Engineer: The target is a Trm112p-like protein from Pentapetalae.

Target sequence: MRLITHNMLSCNIKGVTNGFPLKIEAEKVIEKEVDFNPEFLRHMFAKIEWKALVEAARSLGYAELPEDSSDATAIESSVDDESLLKKLHHALLELHLEEGALVCPETGRKFPVNKGIPNMLLHEDEV

Starting minibinder: SNNALVKFLEGMSQDELKKWIEKNIDDKSMVKILKDLVDDYFKFKKNGDLKSAKKMVEFIAGLIQAFIPSQ

Backbone model:
């Protein structure tokens, strides 16, 4: 599971109102190269839930993202904007959770991740 | 997200959607990213995780809308 996918997932248990971001319990993390596309990354920066990405990246062992999005707003006006875009690129697209769990922050319900695929299916009593 | 575009994408097979992306998007690195997201979308569908599949295809539609020429 890439963190671009993690950033769009939430707990869908009936009655859960604060099911985002999902916490990560990492058992196996791999890295896969992806071609750098600065235009894509600038678009994603405007859409991503930044604090959720920073927390998720740290859970996968990557702590180089700025914690506050206000520090990241320099991307558009900075001479060195590709430095931050390359960090975003690595966290968003190149880190993979292969084995572990995603955890509802409200209920503590664990959703297994196996072979990079989260199983977000709910039990009958959860719908 | 664009409901009409989402419904259009939902009507395609995995191979049809990947070929459609290759034909309609010029940026090679964008095509690779979108095809990987399409693979993830179909994995959610195969597992019966229709809520995650829906979020994924809506996200793919949003990217397509942003990066396809408007003509």
């Amino acid at each position: 599971m890439r963190l671009i996918t993690h950033n769009m997932l939430s707990c869908n248990i009936k009655g859960v109102t604060n099911g985002f971001p999902l916490k990560i319990e990492a058992e196996k993390v791999i890295e896969k190269e992806v071609d750098f596309n600065p235009e894509f990354l600038r678009h994603m920066f405007a859409k991503i839930e930044w604090k959720a990405l920073v927390e998720a990246a740290r859970s996968l062992g990557y702590a180089e993202l700025p914690e506050d999005s206000s520090d990241a707003t320099a991307i558009e006006s900075s001479v060195d904007d590709e430095s931050l875009l390359k960090k975003l690129h690595h966290a968003l697209l190149e880190l993979h959770l292969e084995e572990g769990a995603l955890v509802c922050p409200e209920t503590g319900r664990k959703f297994p991740v196996n072979k990079g695929i989260p199983n977000m299916l709910l039990h009958e009593d959860e719908v | 997200s664009n409901n009409a575009l989402v419904k259009f994408l939902e009507g395609m097979s995995q191979d049809e959607l990947k070929k459609w992306i290759e034909k309609n998007i010029d940026d090679k690195s964008m095509v690779k990213i979108l095809k990987d997201l399409v693979d993830d979308y179909f994995k959610f569908k195969k597992n019966g995780d229709l809520k995650s599949a829906k979020k994924m295809v809506e996200f793919i539609a949003g990217l397509i809308q942003a990066f396809i020429p408007s003509q």

Analyst: The structures are computed, not measured, so every effect on binding is a prediction.

Engineer: The first trial is A to Q at position 66, in the binder's helix 4. The alanine only grazes target H43.

Analyst: Predicted binding is unchanged, so the starting design remains the reference. Glutamine brushes target H43 and K47, probably too lightly to matter.

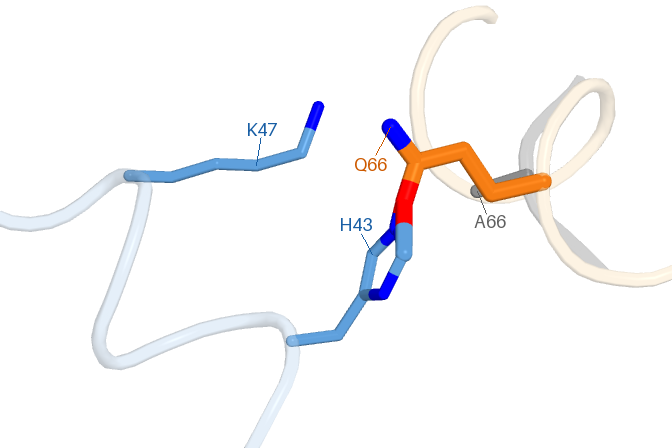
A to Q at position 66 near target H43 and K47, with the old side chain gray, the new one orange and target residues blue. Throughout, dashed lines are the polar contacts of just the one model drawn; some don't hold up in repeat predictions, and the text doesn't count them.

Engineer: What about D to Q at position 36, in helix 3? The aspartate lies against target R2 and forms a salt bridge with it.

Analyst: It scores level with the reference. Glutamine stays against R2 and hydrogen-bonds to it, suggesting that this position needs no negative charge.

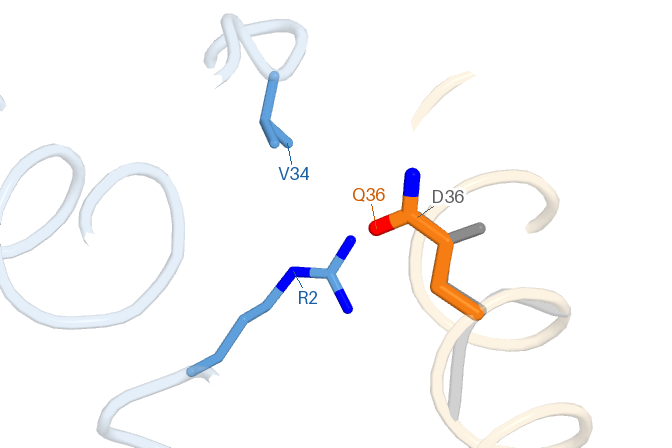
D to Q at position 36, with target R2 and V34.

Engineer: And N to M at position 47, also in helix 3? The asparagine skims target I117 and L121.

Analyst: The mutation is computed to be neutral. Methionine rests against target N119 and L121, but binder K55 loses its hydrogen bond to the backbone of target M8, which may offset that.

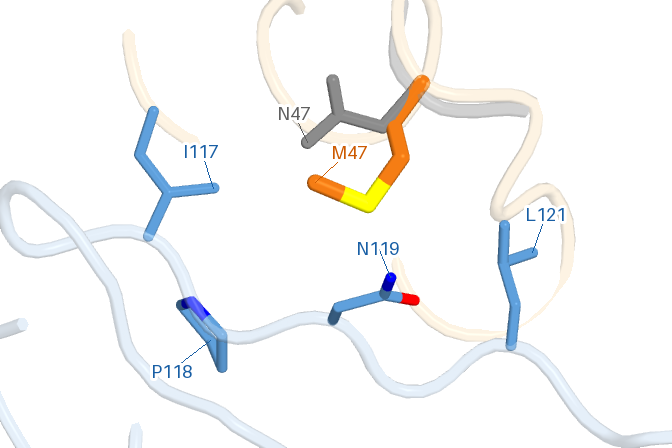
N to M at position 47, with target I117, P118, N119 and L121.

Engineer: Take L to H at position 63, where the leucine in helix 4 sits against target F40.

Analyst: There is no predicted change. Histidine keeps F40, reaches target M44 and hydrogen-bonds to target H43, while binder F67 slips off F40. It looks like an even trade.

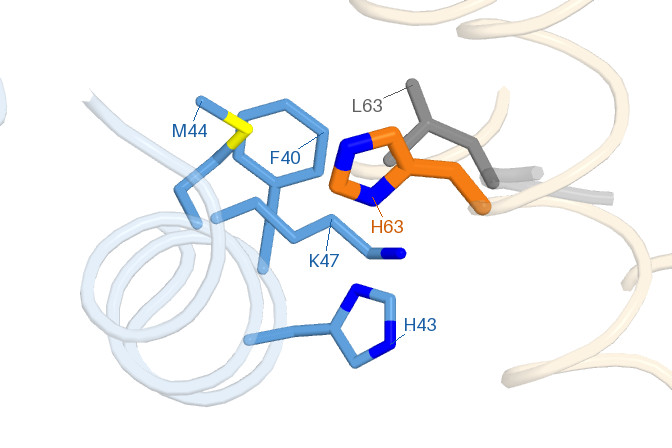
L to H at position 63, with target F40, H43, M44 and K47.

Engineer: How does D to E at position 36 fare, lengthening the acid that pairs with target R2?

Analyst: Predicted binding stays about the same. Glutamate preserves the salt bridge, and its extra reach seems to offer no advantage.

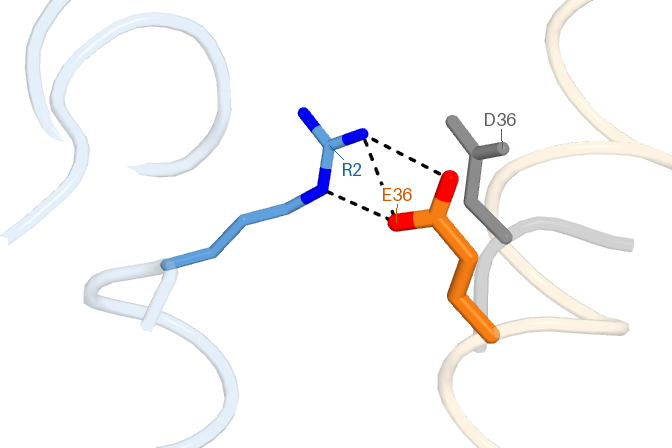
D to E at position 36, with target R2.

Engineer: Binder D40, a turn along helix 3, also forms a salt bridge with target R2. What does D to S at position 40 do?

Analyst: That is a predicted loss, and the aspartate stays. Serine makes no lasting contact with the target, and binder I33 and F44 come away from target F40 and T5, respectively. A short, uncharged side chain probably cannot hold this part of the helix against the arginine.

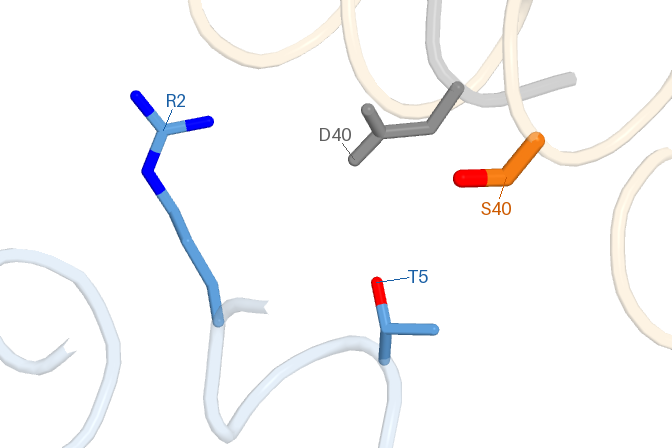
D to S at position 40, with target R2 and T5.

Engineer: Consider F to L at position 67. This helix 4 ring lies against target E39, F40 and H43.

Analyst: It scores below the reference and is dropped. Leucine retains only F40, and binder S29 loses its hydrogen bond to target N37. In this design, the broader ring may help keep the binder seated.

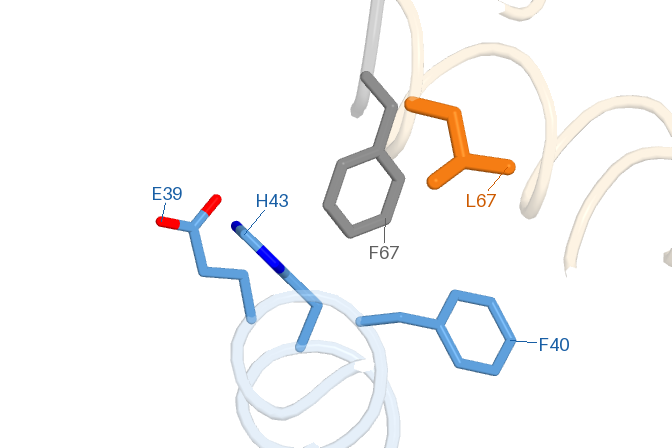
F to L at position 67, with target E39, F40 and H43.

Engineer: What of D to I at position 27? That loop aspartate hydrogen-bonds to target N37 but sits near the like charge of target E39.

Analyst: Predicted binding holds steady. Isoleucine makes only glancing contact with N37. Losing the hydrogen bond and relieving the repulsion may cancel out.

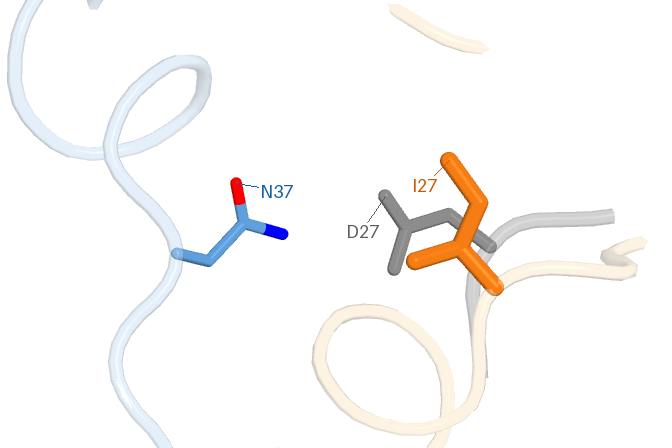
D to I at position 27, with target N37.

Engineer: Now D to F at position 36, putting an aromatic ring in place of the salt bridge to target R2.

Analyst: This is a predicted gain, and it becomes the reference. Phenylalanine lies along R2 and reaches target V34 and L93. Arginine has a nonpolar stem, and covering it along with those hydrophobic neighbors is apparently worth more than the charge pair.

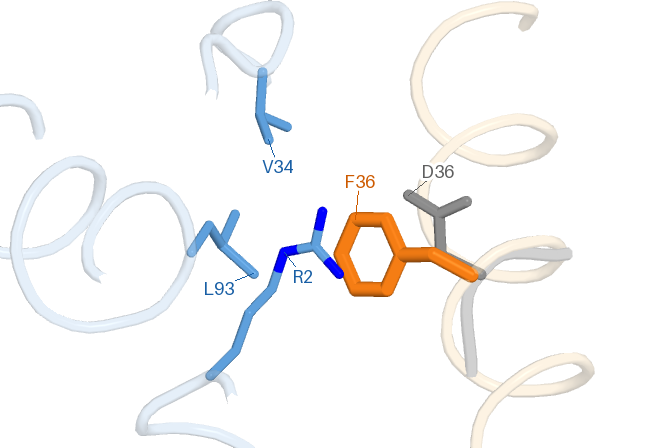
D to F at position 36, with target R2, V34 and L93.

Engineer: With F36 in the binder, what about F to L at position 59? The helix 4 ring nestles against target I4, M8 and M44.

Analyst: The mutation is computed to be favorable, so the reference now carries F36 and L59. Leucine touches the same target residues. Elsewhere, binder L37 meets target I4 and binder I33 meets target L93, though binder K55 loses its hydrogen bonds to target M8 and S10. The smaller side chain may let the helices settle more snugly.

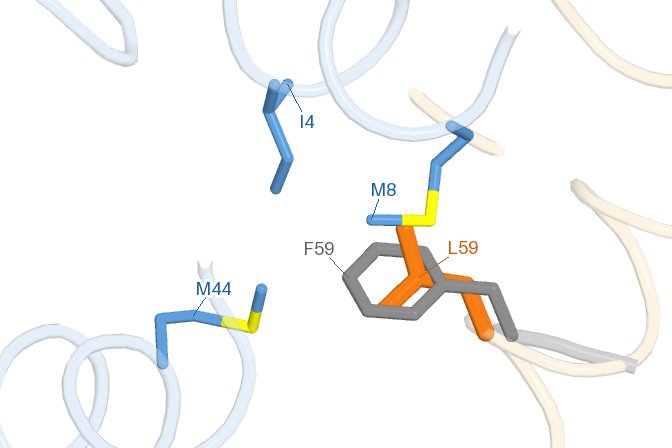
F to L at position 59, with target I4, M8 and M44.

Engineer: And F to L at position 36? In this reference, the ring covers target R2 and V34.

Analyst: It scores on a par with the reference, which keeps F36. Leucine covers both residues too, so aromaticity appears unnecessary.

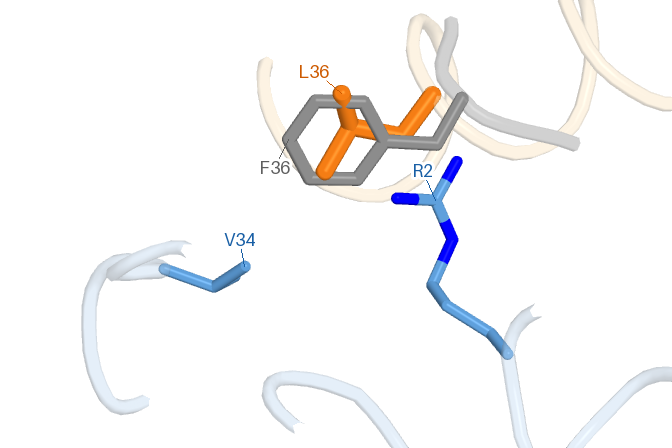
F to L at position 36, with target R2 and V34.

Engineer: What happens with F to K at position 36, replacing that ring on target R2 and V34 with a positively charged chain?

Analyst: Predicted binding is unchanged, despite the like charges. Lysine touches the same residues, and binder D40 regains its salt bridge to R2. Lysine's hydrocarbon stem may stand in for the ring while its charged tip stays in water.

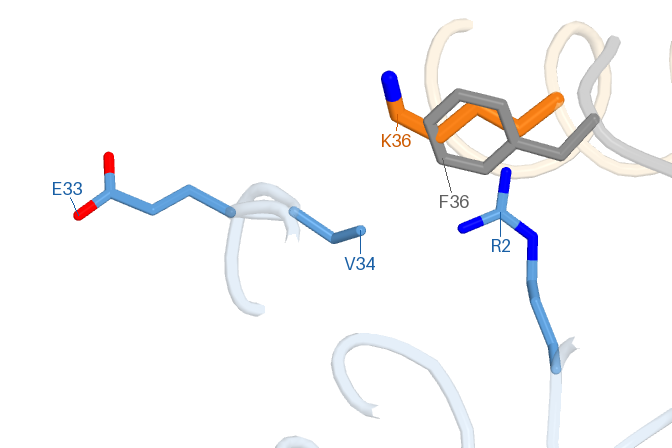
F to K at position 36, with target R2, E33 and V34.

Engineer: Take D to N at position 40. In the reference, this aspartate hydrogen-bonds to target T5.

Analyst: Predicted binding is sharply reduced, so D40 stays. Asparagine keeps the hydrogen bond, although binder L37 and M56 lose hold of target I4 and T5, respectively. Since serine is also unfavorable, the likely requirement is negative charge near target R2, even when no salt bridge is modeled.

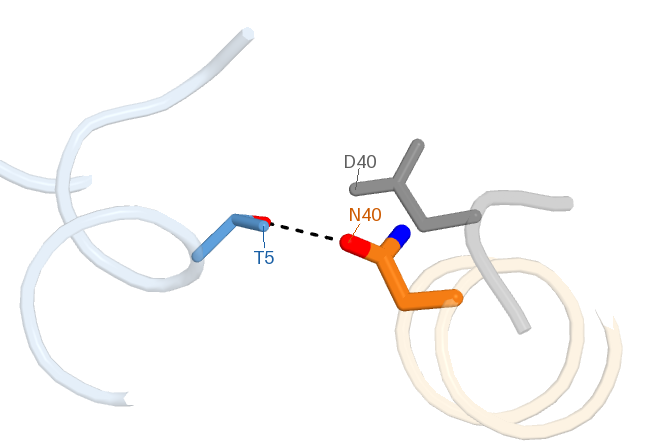
D to N at position 40, with target T5.

Engineer: How does F to L at position 67 fare on the current reference? The ring still spans target E39, F40 and H43.

Analyst: This time it is computed to be neutral, and F67 is kept. Leucine touches only H43, but binder M30 reaches target E39, and binder L63 reaches target M44 and K47. Those neighbors may compensate, so the cost of a mutation can depend on the surrounding design.

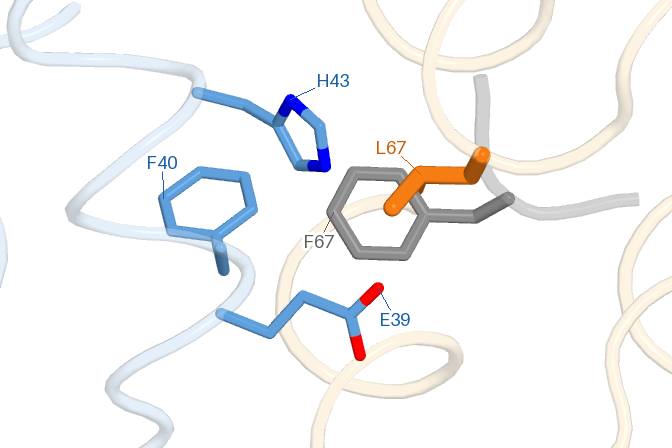
F to L at position 67, with target E39, F40 and H43.

Engineer: What about F to W at position 36, a larger ring over target R2 and V34?

Analyst: It scores far below the reference and is discarded. Tryptophan touches the same residues, so the contacts do not explain the drop. Its rigid bulk may fit poorly where phenylalanine, leucine and lysine are accommodated.

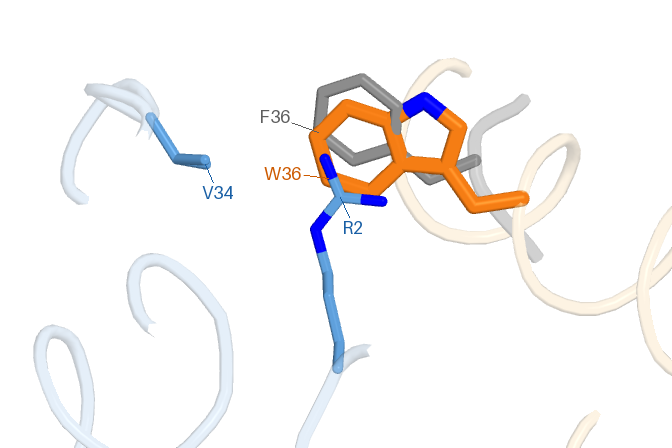
F to W at position 36, with target R2 and V34.

Engineer: And L to K at position 63, the leucine resting on target F40?

Analyst: That is predicted to diminish binding greatly, so leucine stays. Like histidine earlier, lysine contacts target F40, H43 and M44 and hydrogen-bonds to H43. Histidine is mostly uncharged, however, so the likely problem is a full positive charge on this largely nonpolar patch. Binder L59 also loses target M8.

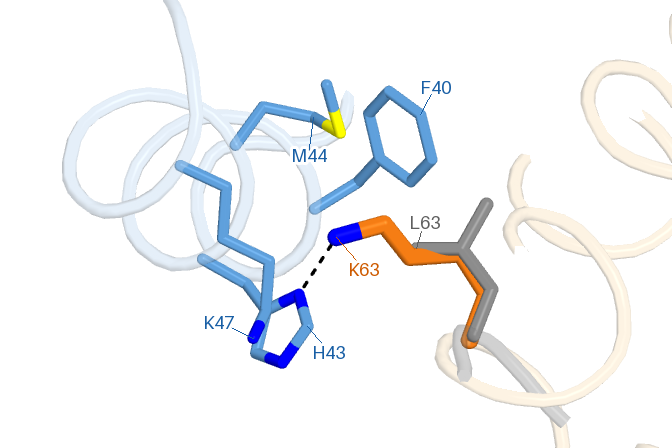
L to K at position 63, with target F40, H43, M44 and K47.

Engineer: Consider G to W at position 48. This loop glycine has only faint contact with target L121.

Analyst: There is neither a predicted gain nor a loss. Tryptophan spreads across target T5, M8, L9, P118 and M120 and hydrogen-bonds to the P118 backbone. However, binder F44 loses L9 and binder D40 trades its T5 hydrogen bond for a salt bridge to target R2, so the ring may be rearranging the interface as much as extending it.

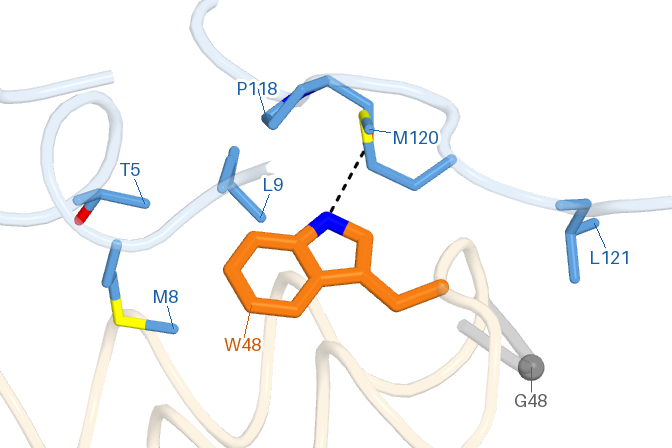
G to W at position 48, with the old binder laid onto the new pose, beside target T5, M8, L9, P118, M120 and L121.

Engineer: What does A to Y at position 66 do, where alanine just brushes target H43?

Analyst: Predicted binding is unchanged. Tyrosine leans on H43 while binder F67 lets go of it, so one ring seems simply to replace another.

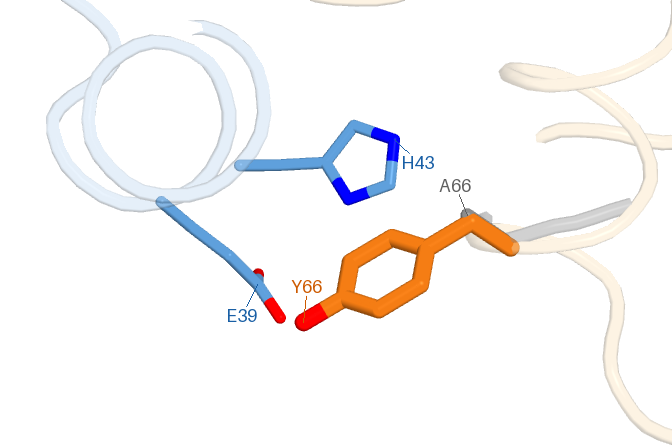
A to Y at position 66, with target E39 and H43.

Engineer: Which design is best overall?

Analyst: The one carrying D to F at position 36 and F to L at position 59. It scores far above the start in predicted binding, and its interface is modeled with confidence.

Final sequence: SNNALVKFLEGMSQDELKKWIEKNIDDKSMVKILKFLVDDYFKFKKNGDLKSAKKMVELIAGLIQAFIPSQ

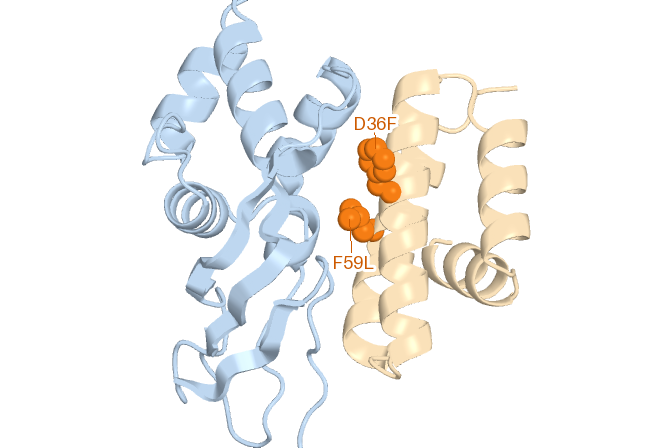
The whole final complex, with the target pale blue, the binder pale orange and the side chains that differ from the start as orange spheres.

Engineer: So what does this target want from a binder?

Analyst: The predictions favor a nonpolar face on helices 3 and 4, with a well-placed acid. Binder L37 and L59 cover target I4, with L59 also on M8 and M44. Binder M30, I33, L63 and F67 gather around target F40, and binder F44 covers target T5, L9 and P118. At the rim, binder D27 and S29 hydrogen-bond to target N37, and binder K32 pairs with target D35.

Among the binder side chains tried, position 40 needs aspartate, near target R2 and T5. Position 36 favors a moderately sized nonpolar surface over target R2 and V34, from phenylalanine, leucine or even lysine's stem. Position 59 prefers leucine to phenylalanine, position 63 accepts leucine or histidine, and phenylalanine is the safer choice at 67.

The predictions argue against serine or asparagine at 40, tryptophan at 36 and lysine at 63. Extra contacts from binder positions 47, 48 and 66 bring no computed benefit.